Nanobody design against Weissella YdaF

The site on YdaF, a protein from Weissella, poses a problem of mixed chemistry. Aromatic rings and prolines lie among acidic and basic side chains, so a binder must cover nonpolar surface while accommodating charges of both signs. The structures and outcomes here all come from computation, and none has been measured in an experiment.

Target sequence: MGELKTRLANLTQFESERLVMRHAVETDAADMYELFHDPEVTRWIHVPVPESVAETLEYSIRRYHLADPLGKYVLIEKASGKMIGSIDIRLTEKNASAETGYVLNHDYWGAGYMTEALKAVIRVGFEQLGLHRIESYHAPANAASGRVMQRAGMTYEGRLRDYERLPNGTFVDSNVYSILKTEYDH

Starting nanobody: QVQLVESGGGLVQPGGSLRLSCAASGFTFSDYYMYWVRQAPGKGPEWLSHMSPDGKFTKYTDSVKGRFTISRDNAKNTLYLQMNSLKPDDTAVYYCVAVSIFGYGDDYWGQGTQVTVSS

Predicted complex (target, then binder):
């Protein structure tokens, strides 16, 4: 097919009321370091956490975001211009589906930003990309992430036992939420 | 046919030293964070240390800091763990893990090597 991937590649920016979702640039490094330097943010993240702005620039921005920008966005708060989080769209083209994951700067929790961003991804995923299904996963103990998915209109599908083996060797469950195009249209 | 093969384990007395090796093949070793993880009998797995792809950044858990040293040789596709001042509590199976920077793909695990610290 390739058509879905092409549409995603053309989706270089999109917006919500308070946020711009765009691809990362090198000058995001300081804000991105701030985002990941908070233990409350990183307790649910299973990749190595950068220990400096320089490590963030090299591995999070250059080797991850810039090396393959497809479906990878940072959240820019319109009012301040600050990068306050990230959200992604990872395609399964044969199924016309995508998985989305997200993270938000701890100082910006509790103000509806993550729900707003997730709703924007759902909107562009169905309206611009032509997806059939969008899904997301969260650790059962991360109840706040589950509430974000519920508020965005997603449906709980179940708890997958020992679904993920973390790099530290721990096996963890994942809760699965999804939304279908047919549900979105109503 | 990704492989991670640990070696260098064995029986050692308290206070002794061992150097573990992890030979990698079947993937681009220099693109991965590399981890050492151990699992003692009857306990959950414990992360010990990791090192960035180019070797510039390292981190250790408190219980091994100052006693263990992680290193890598990207030309030889090999990860190392120098373990000094070994204690009975260090008895475990030691695993190397290649960790995808992005968490979406495959992390690769070795089969482990046994380290036994006993007088």
């Amino acid at each position: 097919m390739g058509e879905l991937k092409t549409r995603l590649a053309n989706l270089t920016q999109f917006e919500s009321e308070r946020l711009v979702m765009r691809h990362a640039v090198e000058t995001d490094a300081a804000d991105m370091y701030e985002l990941f330097h908070d233990p409350e943010v990183t307790r649910w993240i299973h990749v190595p956490v950068p220990e400096s702005v320089a490590e963030t620039l090299e591995y999070s921005i250059r080797r991850y975001h810039l090396a393959d920008p497809l479906g990878k966005y940072v959240l820019i708060e319109k009012a301040s211009g600050k990068m306050i989080g990230s959200i992604d769209i990872r395609l399964t083209e044969k199924n016309a589906s995508a998985e989305t994951g997200y993270v938000l700067n701890h100082d910006y929790w509790g103000a509806g930003y993550m729900t707003e961003a997730l709703k924007a991804v759902i909107r562009v995923g169905f309206e611009q990309l032509g997806l059939h299904r969008i899904e997301s996963y969260h650790a059962p103990a991360n109840a706040a992430s589950g509430r974000v998915m519920q508020r965005a209109g997603m449906t709980y599908e179940g708890r997958l036992r020992d679904y993920e083996r973390l790099p530290n060797g721990t096996f963890v469950d994942s809760n699965v939420y999804s939304i279908l195009k047919t549900e979105y249209d109503h | 046919q990704v492989q991670l093969v640990e070696s260098g384990g064995g029986l050692v007395q308290p206070g002794g030293s061992l150097r573990l090796s992890c030979a990698a093949s079947g993937f681009t070793f220099s693109d991965y964070y590399m981890y050492w993880v151990r699992q003692a009998p009857g306990k959950g797995p414990e992360w010990l240390s990791h090192m960035s792809p180019d070797g510039k950044f390292t981190k250790y858990t408190d219980s091994v800091k100052g006693r263990f040293t992680i290193s890598r040789d990207n030309a030889k596709n090999t990860l190392y763990l120098q373990m000094n001042s070994l204690k009975p509590d260090d008895t475990a199976v030691y695993y190397c893990v290649a960790v995808s920077i992005f968490g979406y793909g495959d992390d690769y695990w070795g089969q482990g090597t046994q380290v036994t610290v006993s007088s």

Numbering runs sequentially along each chain and follows no antibody scheme. Residues marked "target" belong to YdaF, and all others to the nanobody. Each candidate is built on the running best, initially the starting design, and compared with it.

1. S30G and Y33D alter CDR1, where S30 grazes target R63 and Y33 lies against target P48 and hydrogen-bonds to target E55. Which is predicted to bind more tightly, this candidate or the running best? The running best, by far. The candidate has no reliable pose, so its contacts cannot be read. Replacing a ring with an acid near target E55 may be costly, although S30G could contribute.

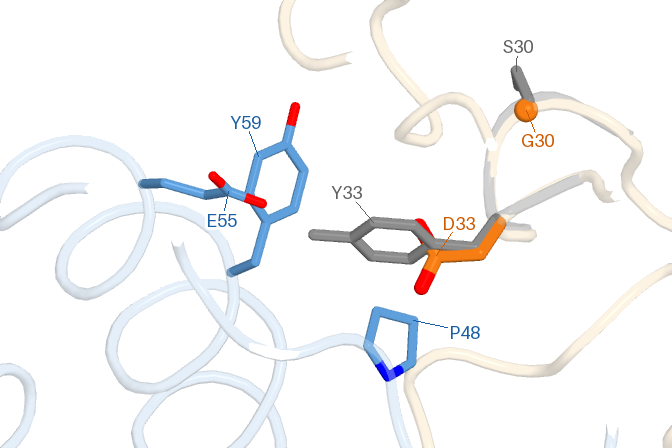
Y33D and S30G, laid onto the earlier pose near target P48, E55 and Y59, with old side chains gray, new ones orange and target residues blue. Only one of the repeated predictions is pictured each time, with dashes for its possible hydrogen bonds; a bond that most other predictions lack is treated as absent in the text.

2. Y35 in CDR1 rests on target P167, which V97 in CDR3 only brushes. Do Y35V and V97I make the modelled association less stable? Yes, they do. I97 reaches the proline, but V35 has no consistent contact, and framework W47 leaves target N168. The longer residue at 97 probably cannot make up for the missing ring.

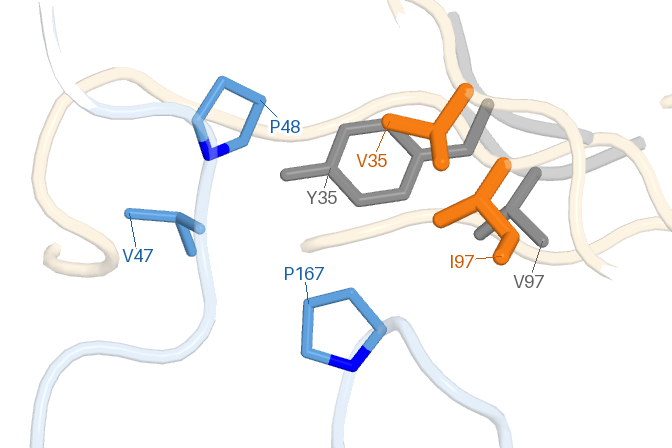
Y35V and V97I near target V47, P48 and P167.

3. S52 in CDR2 sits against target Y59, and Y104 in CDR3 against target Y64. With S52L and Y104N, is the candidate predicted to bind less well? Yes, less well. L52 touches target E55 and Y59, while F57 loses target E55. N104 meets target R90 in place of Y64. Crowding in CDR2 or reduced coverage by CDR3 could be responsible.

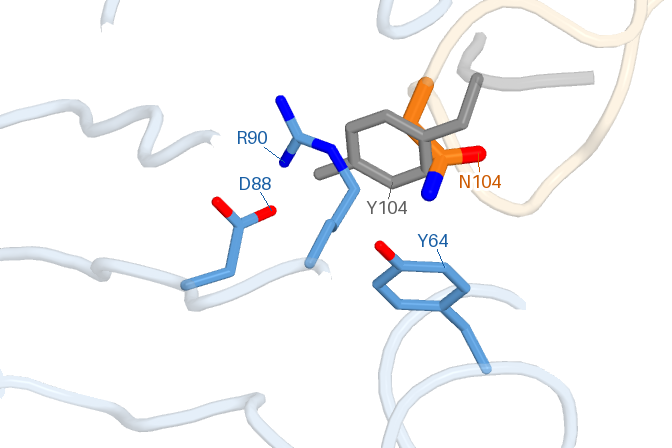
Y104N near target Y64, D88 and R90.

4. Y33 contacts target P48 and E55, and D54 in CDR2 hydrogen-bonds to target Y59. In short, what is the expected effect of Y33D with D54S? Binding is expected to diminish sharply. Again no dependable pose emerges. Both candidates carrying Y33D fare this way, which casts suspicion on the aspartate, though neither tests it alone.

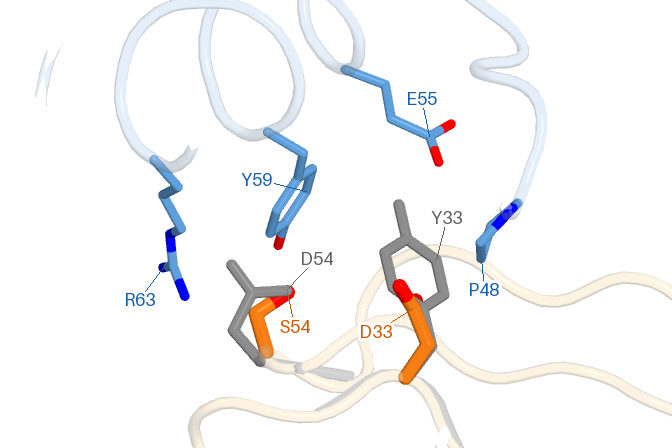
Y33D and D54S, laid onto the earlier pose near target P48, E55, Y59 and R63.

5. In CDR3, F102 leans on target Y64, while D106 has no regular partner. Suppose F102M and D106S are introduced: what happens to predicted binding? It improves, and both changes are carried forward. M102 reaches target F36 and S60 as well as Y64, suggesting that a flexible chain fits here better than a rigid ring. S106 makes no lasting contact, but removing the charge may also help.

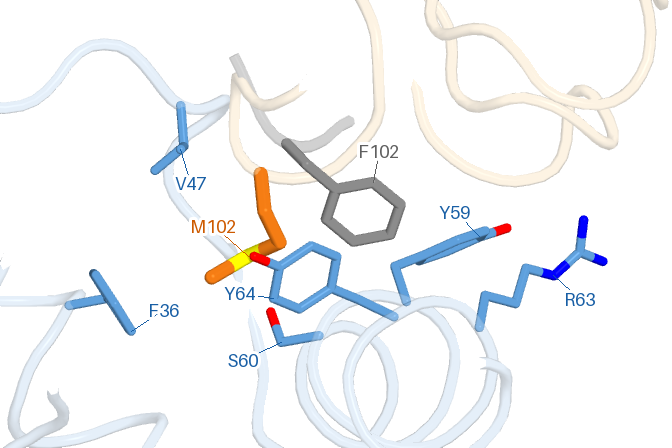
F102M near target F36, V47, Y59, S60, R63 and Y64.

6. Y33 now rests on target P48 without its hydrogen bond. Y104 touches target Y64, D88 and R90, hydrogen-bonding to the aspartate. Would Y33F and Y104R be a step backward? No, the prediction is a step forward, and both are kept. F33 covers target P48 and Y59, and R104 forms a salt bridge with target D88. That pairing plausibly offsets the nearby positive charge of target R90.

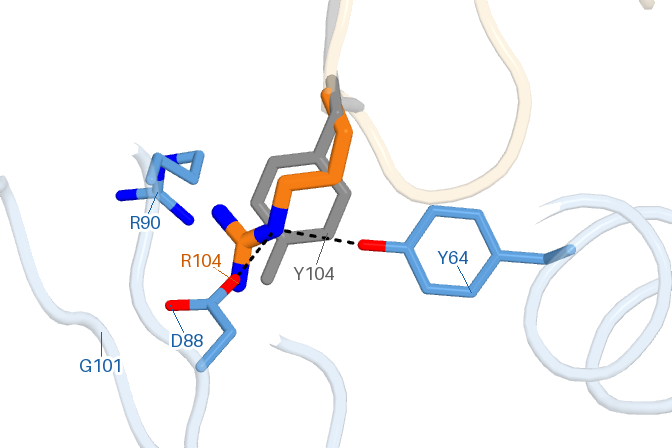
Y104R near target Y64, D88, R90 and G101.

7. D31N alters a CDR1 residue that skims target R63, and F57L a CDR2 residue lying on target E55 and Y59. Which should bind more tightly, the candidate or the running best? The candidate is predicted to, and it becomes the running best. L57 keeps the same partners and N31 has no firm contact. Elsewhere, V99 gains target V47 and R104 gains target G101. The changed residues' own contacts do not explain the improvement.

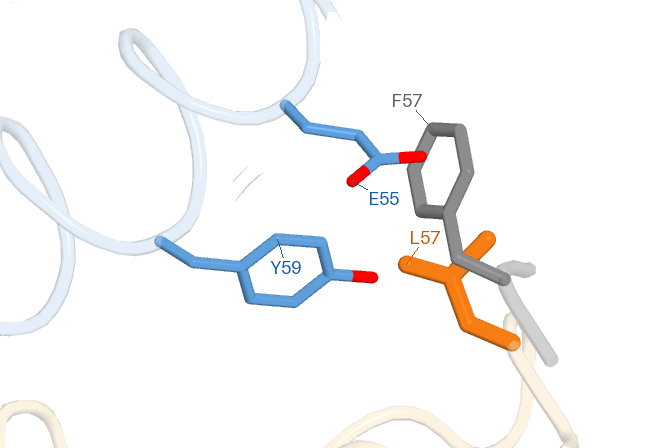
F57L near target E55 and Y59.

8. In CDR2, P53 sits on target Y59, and K59 at this stage hardly reaches target E51. Do P53F and K59N make the computed association less stable? Yes, much less. F53 still meets the tyrosine, but S52 loses it, Y35 and H50 lose target P48, and N59 finds no partner. A bulky ring replacing proline may reshape the loop and displace its neighbours.

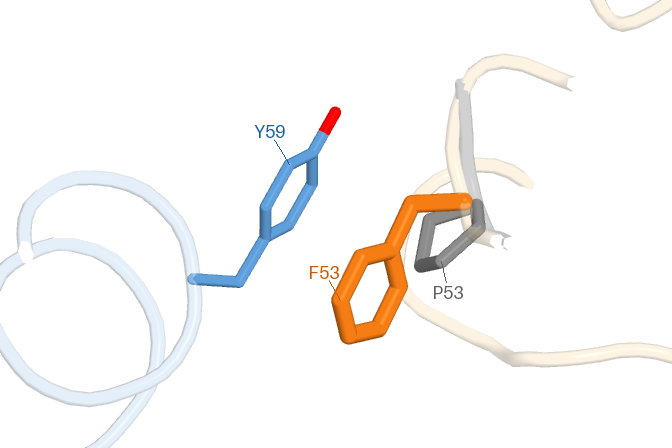
P53F near target Y59, with the old binder laid onto the new pose.

9. F33Y and M102F restore two starting residues. F33 currently touches target P48, and M102 spans target F36, S60 and Y64. Is this candidate expected to bind less well? Yes, predicted binding falls. Y33 keeps the proline, whereas F102 retains only target Y64. This supports the value of flexible reach at 102, although the restored hydroxyl at 33 may matter too.

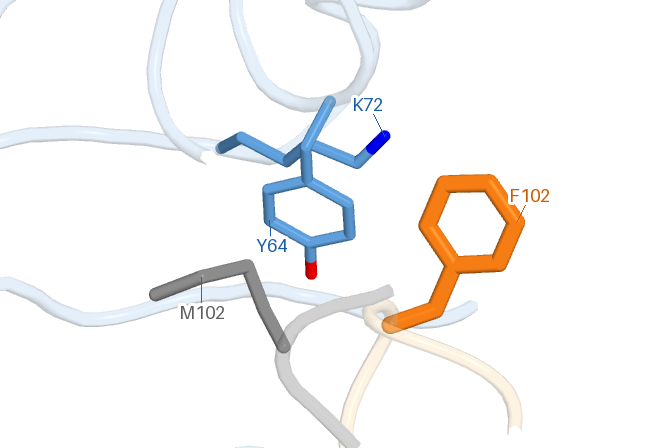
M102F near target Y64 and K72, with the old binder laid onto the new pose.

10. In CDR3, V97 lightly touches target P167, and S100 target V47. What effect is expected from V97E and S100D? A large loss of predicted binding. E97 lies against the proline, D100 only grazes target Y64, and V99 loses target V47. Neither acid gains a salt bridge, so the likely cost is stripping water from charges that receive nothing in return.

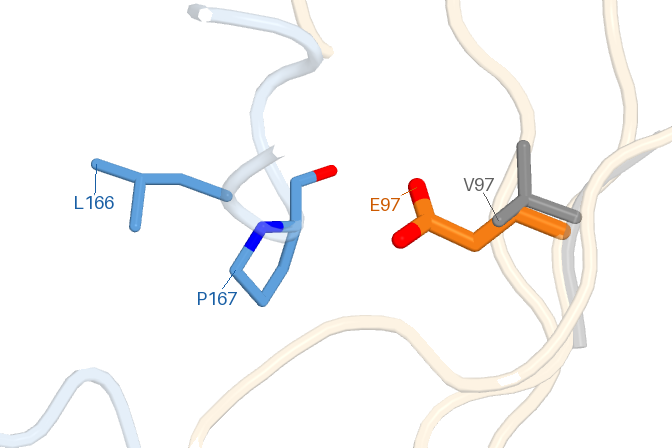
V97E near target L166 and P167.

11. S52 lies against target Y59, and V99 in CDR3 against target V47 and P167. Suppose S52D and V99D are made: what follows? Predicted binding weakens greatly, and the candidate cannot be placed with confidence. Both changes put a carboxylate against a largely nonpolar surface, so either could be the cause.

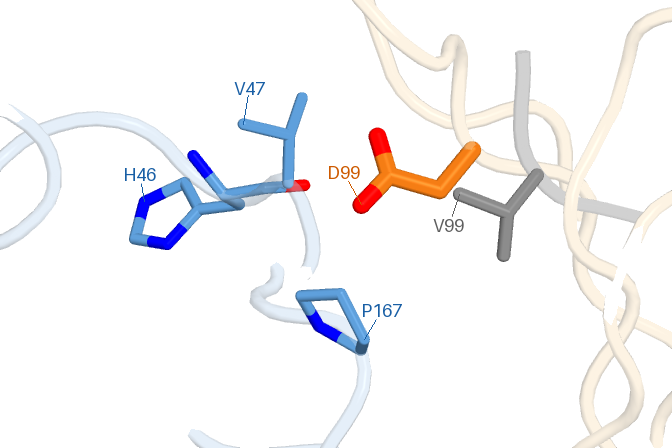
V99D near target H46, V47 and P167.

12. H50 in CDR2 rests on target P48, and M102 on target F36, S60 and Y64. Would H50I and M102V set the binder back? Yes, modelled binding is far worse. I50 scarcely reaches the proline, and V102 holds only target Y64. These branched side chains seem to cover too little, and a new salt bridge from R104 to target E99 does not rescue the candidate.

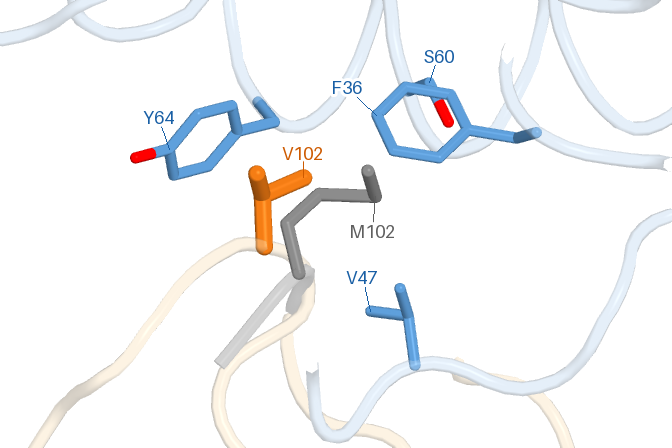
M102V near target F36, V47, S60 and Y64.

13. Y35 covers target P48 and P167, while R104 touches target Y64 and G101 and pairs with target D88. After Y35R and R104Y, which design has the tighter predicted binding? The running best, by a wide margin. R35 makes only glancing contact with the prolines, and Y104 lies on target R90 and G101 with no salt bridge. Framework V37 and W47 also lose target N168. The exchange probably removes both a useful ring and a useful charge.

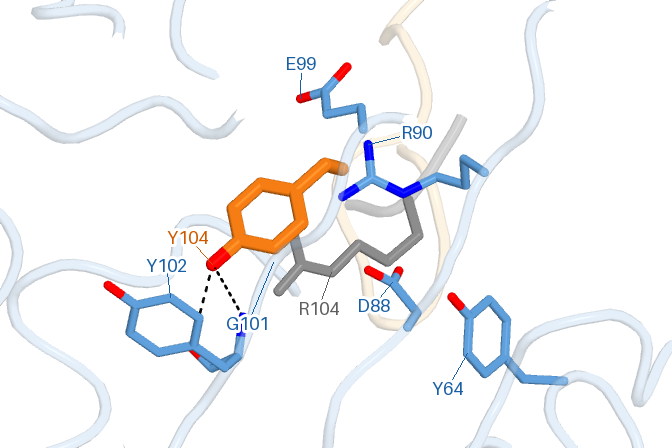
R104Y near target Y64, D88, R90, E99, G101 and Y102.

14. I101 in CDR3 touches target R63 and Y64, beside M102 on target F36, S60 and Y64. Do I101Y and M102R destabilize the modelled association? No, it becomes more stable, and both changes are adopted. Y101 spreads across target V47, P48, Y59, S60 and Y64. R102 lies along target Y64 and R90 and pairs with target D88, while R104 gains target E99 and Y137. The ring appears to take over the area that methionine helped cover, leaving both arginines to serve the acids.

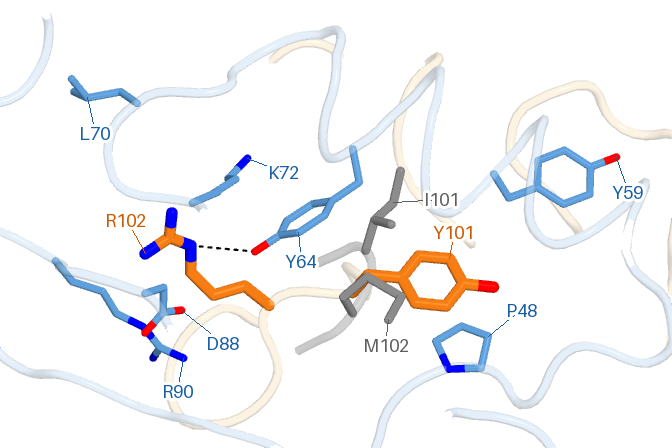
I101Y and M102R near target P48, Y59, Y64, L70, K72, D88 and R90.

15. In CDR3, G103 just grazes target V47, and D107 target R165 and P167. With G103L and D107A, does the candidate bind less well in the prediction? No, it binds better and becomes the running best. L103 nestles against target F36, Y102 and V103, and A107 against target P167. Y101, S106 and framework W109 gain hydrogen bonds to the target backbone. Added nonpolar contact and these bonds seem to outweigh the loss of the salt bridge between R102 and target D88.

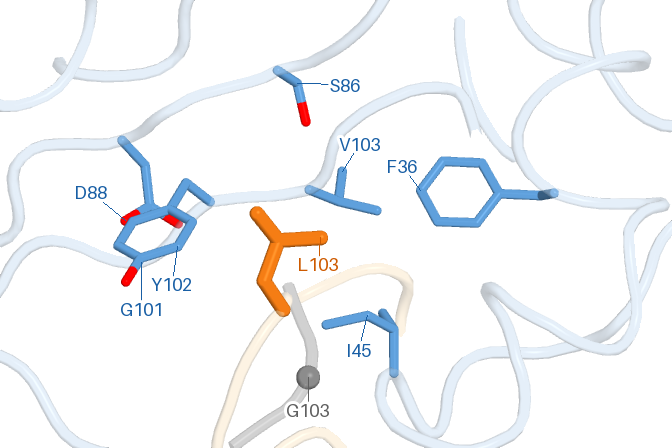
G103L near target F36, I45, S86, D88, G101, Y102 and V103.

16. In CDR2, K56 brushes target Y59, and K59 forms a salt bridge with target E51. What is the expected effect of K56V and K59D? Essentially no effect on predicted binding, so the running best stays. V56 remains marginal, D59 has no stable partner, and Y101 loses its backbone hydrogen bond. The lysine's salt bridge probably contributes little, as is common for charge pairs exposed to water.

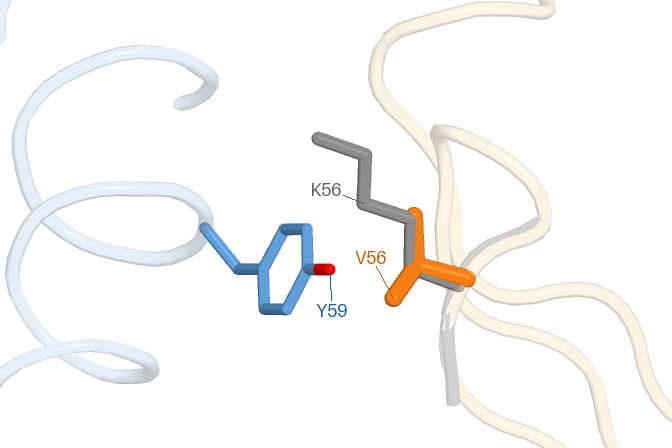
K56V near target Y59.

17. Y101 covers target V47, P48, Y59, S60 and Y64 and hydrogen-bonds to the backbone of target P48. R104 pairs with target E99 and touches target Y137, close to target R90. Suppose Y101I and R104I are introduced: what happens? Predicted binding weakens, and the changes are dropped. I101 keeps only target V47 and S60. I104 lies along target D88, I89, R90, E99 and T100 but cannot form a salt bridge. Touching more residues there apparently fails to repay the lost ring and charge.

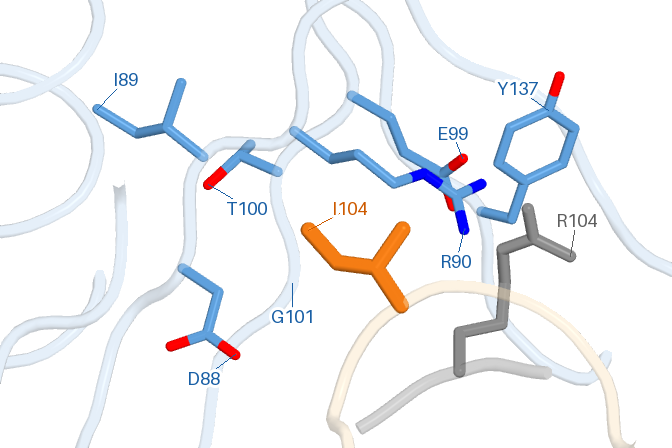
R104I near target D88, I89, R90, E99, T100, G101 and Y137.

The overall best is candidate 15, which carries D31N, Y33F, F57L, I101Y, F102R, G103L, Y104R, D106S and D107A. It has a confidently modelled interface and is predicted to bind far better than the starting design.

Final nanobody: QVQLVESGGGLVQPGGSLRLSCAASGFTFSNYFMYWVRQAPGKGPEWLSHMSPDGKLTKYTDSVKGRFTISRDNAKNTLYLQMNSLKPDDTAVYYCVAVSYRLRGSAYWGQGTQVTVSS

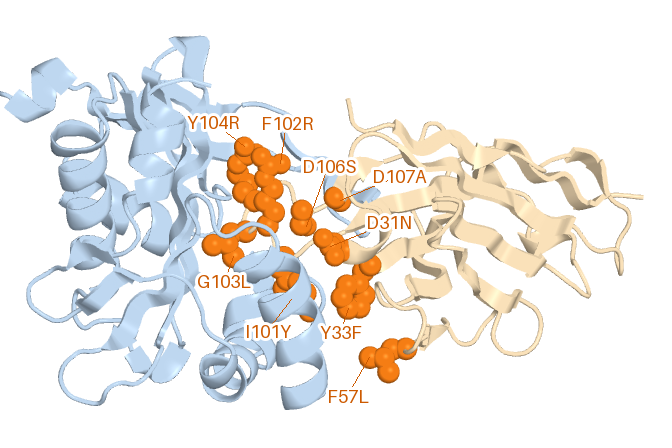
The final complex, with the target pale blue, the binder pale orange and side chains that differ from the start shown as orange spheres.

What does this target want from a binder? Because the changes come in pairs, preferences at single positions remain inferences. The predictions favor aromatic rings at 33, 35 and 101 to cover target P48, Y59, Y64 and P167. They also favor leucine at 103 against target F36, Y102 and V103, and small nonpolar residues at 99 and 107 beside target P167. Position 102 appears to suit a long, flexible chain, methionine or arginine, and position 104 an arginine within reach of target D88 or E99. In CDR2, the favored designs keep S52, P53 and D54 around target Y59, with leucine at 57, while framework P45 and W109 meet the target stretch from R165 to G169.

The predictions disfavor candidates that place acids at 33, 52, 97, 99 or 100, add bulk at 52 or 53, remove the ring at 35, or put valine or phenylalanine at 102. The lysines at 56 and 59 appear dispensable. Overall, they favor broad nonpolar coverage, with positive charge directed at the acids on the target's strands.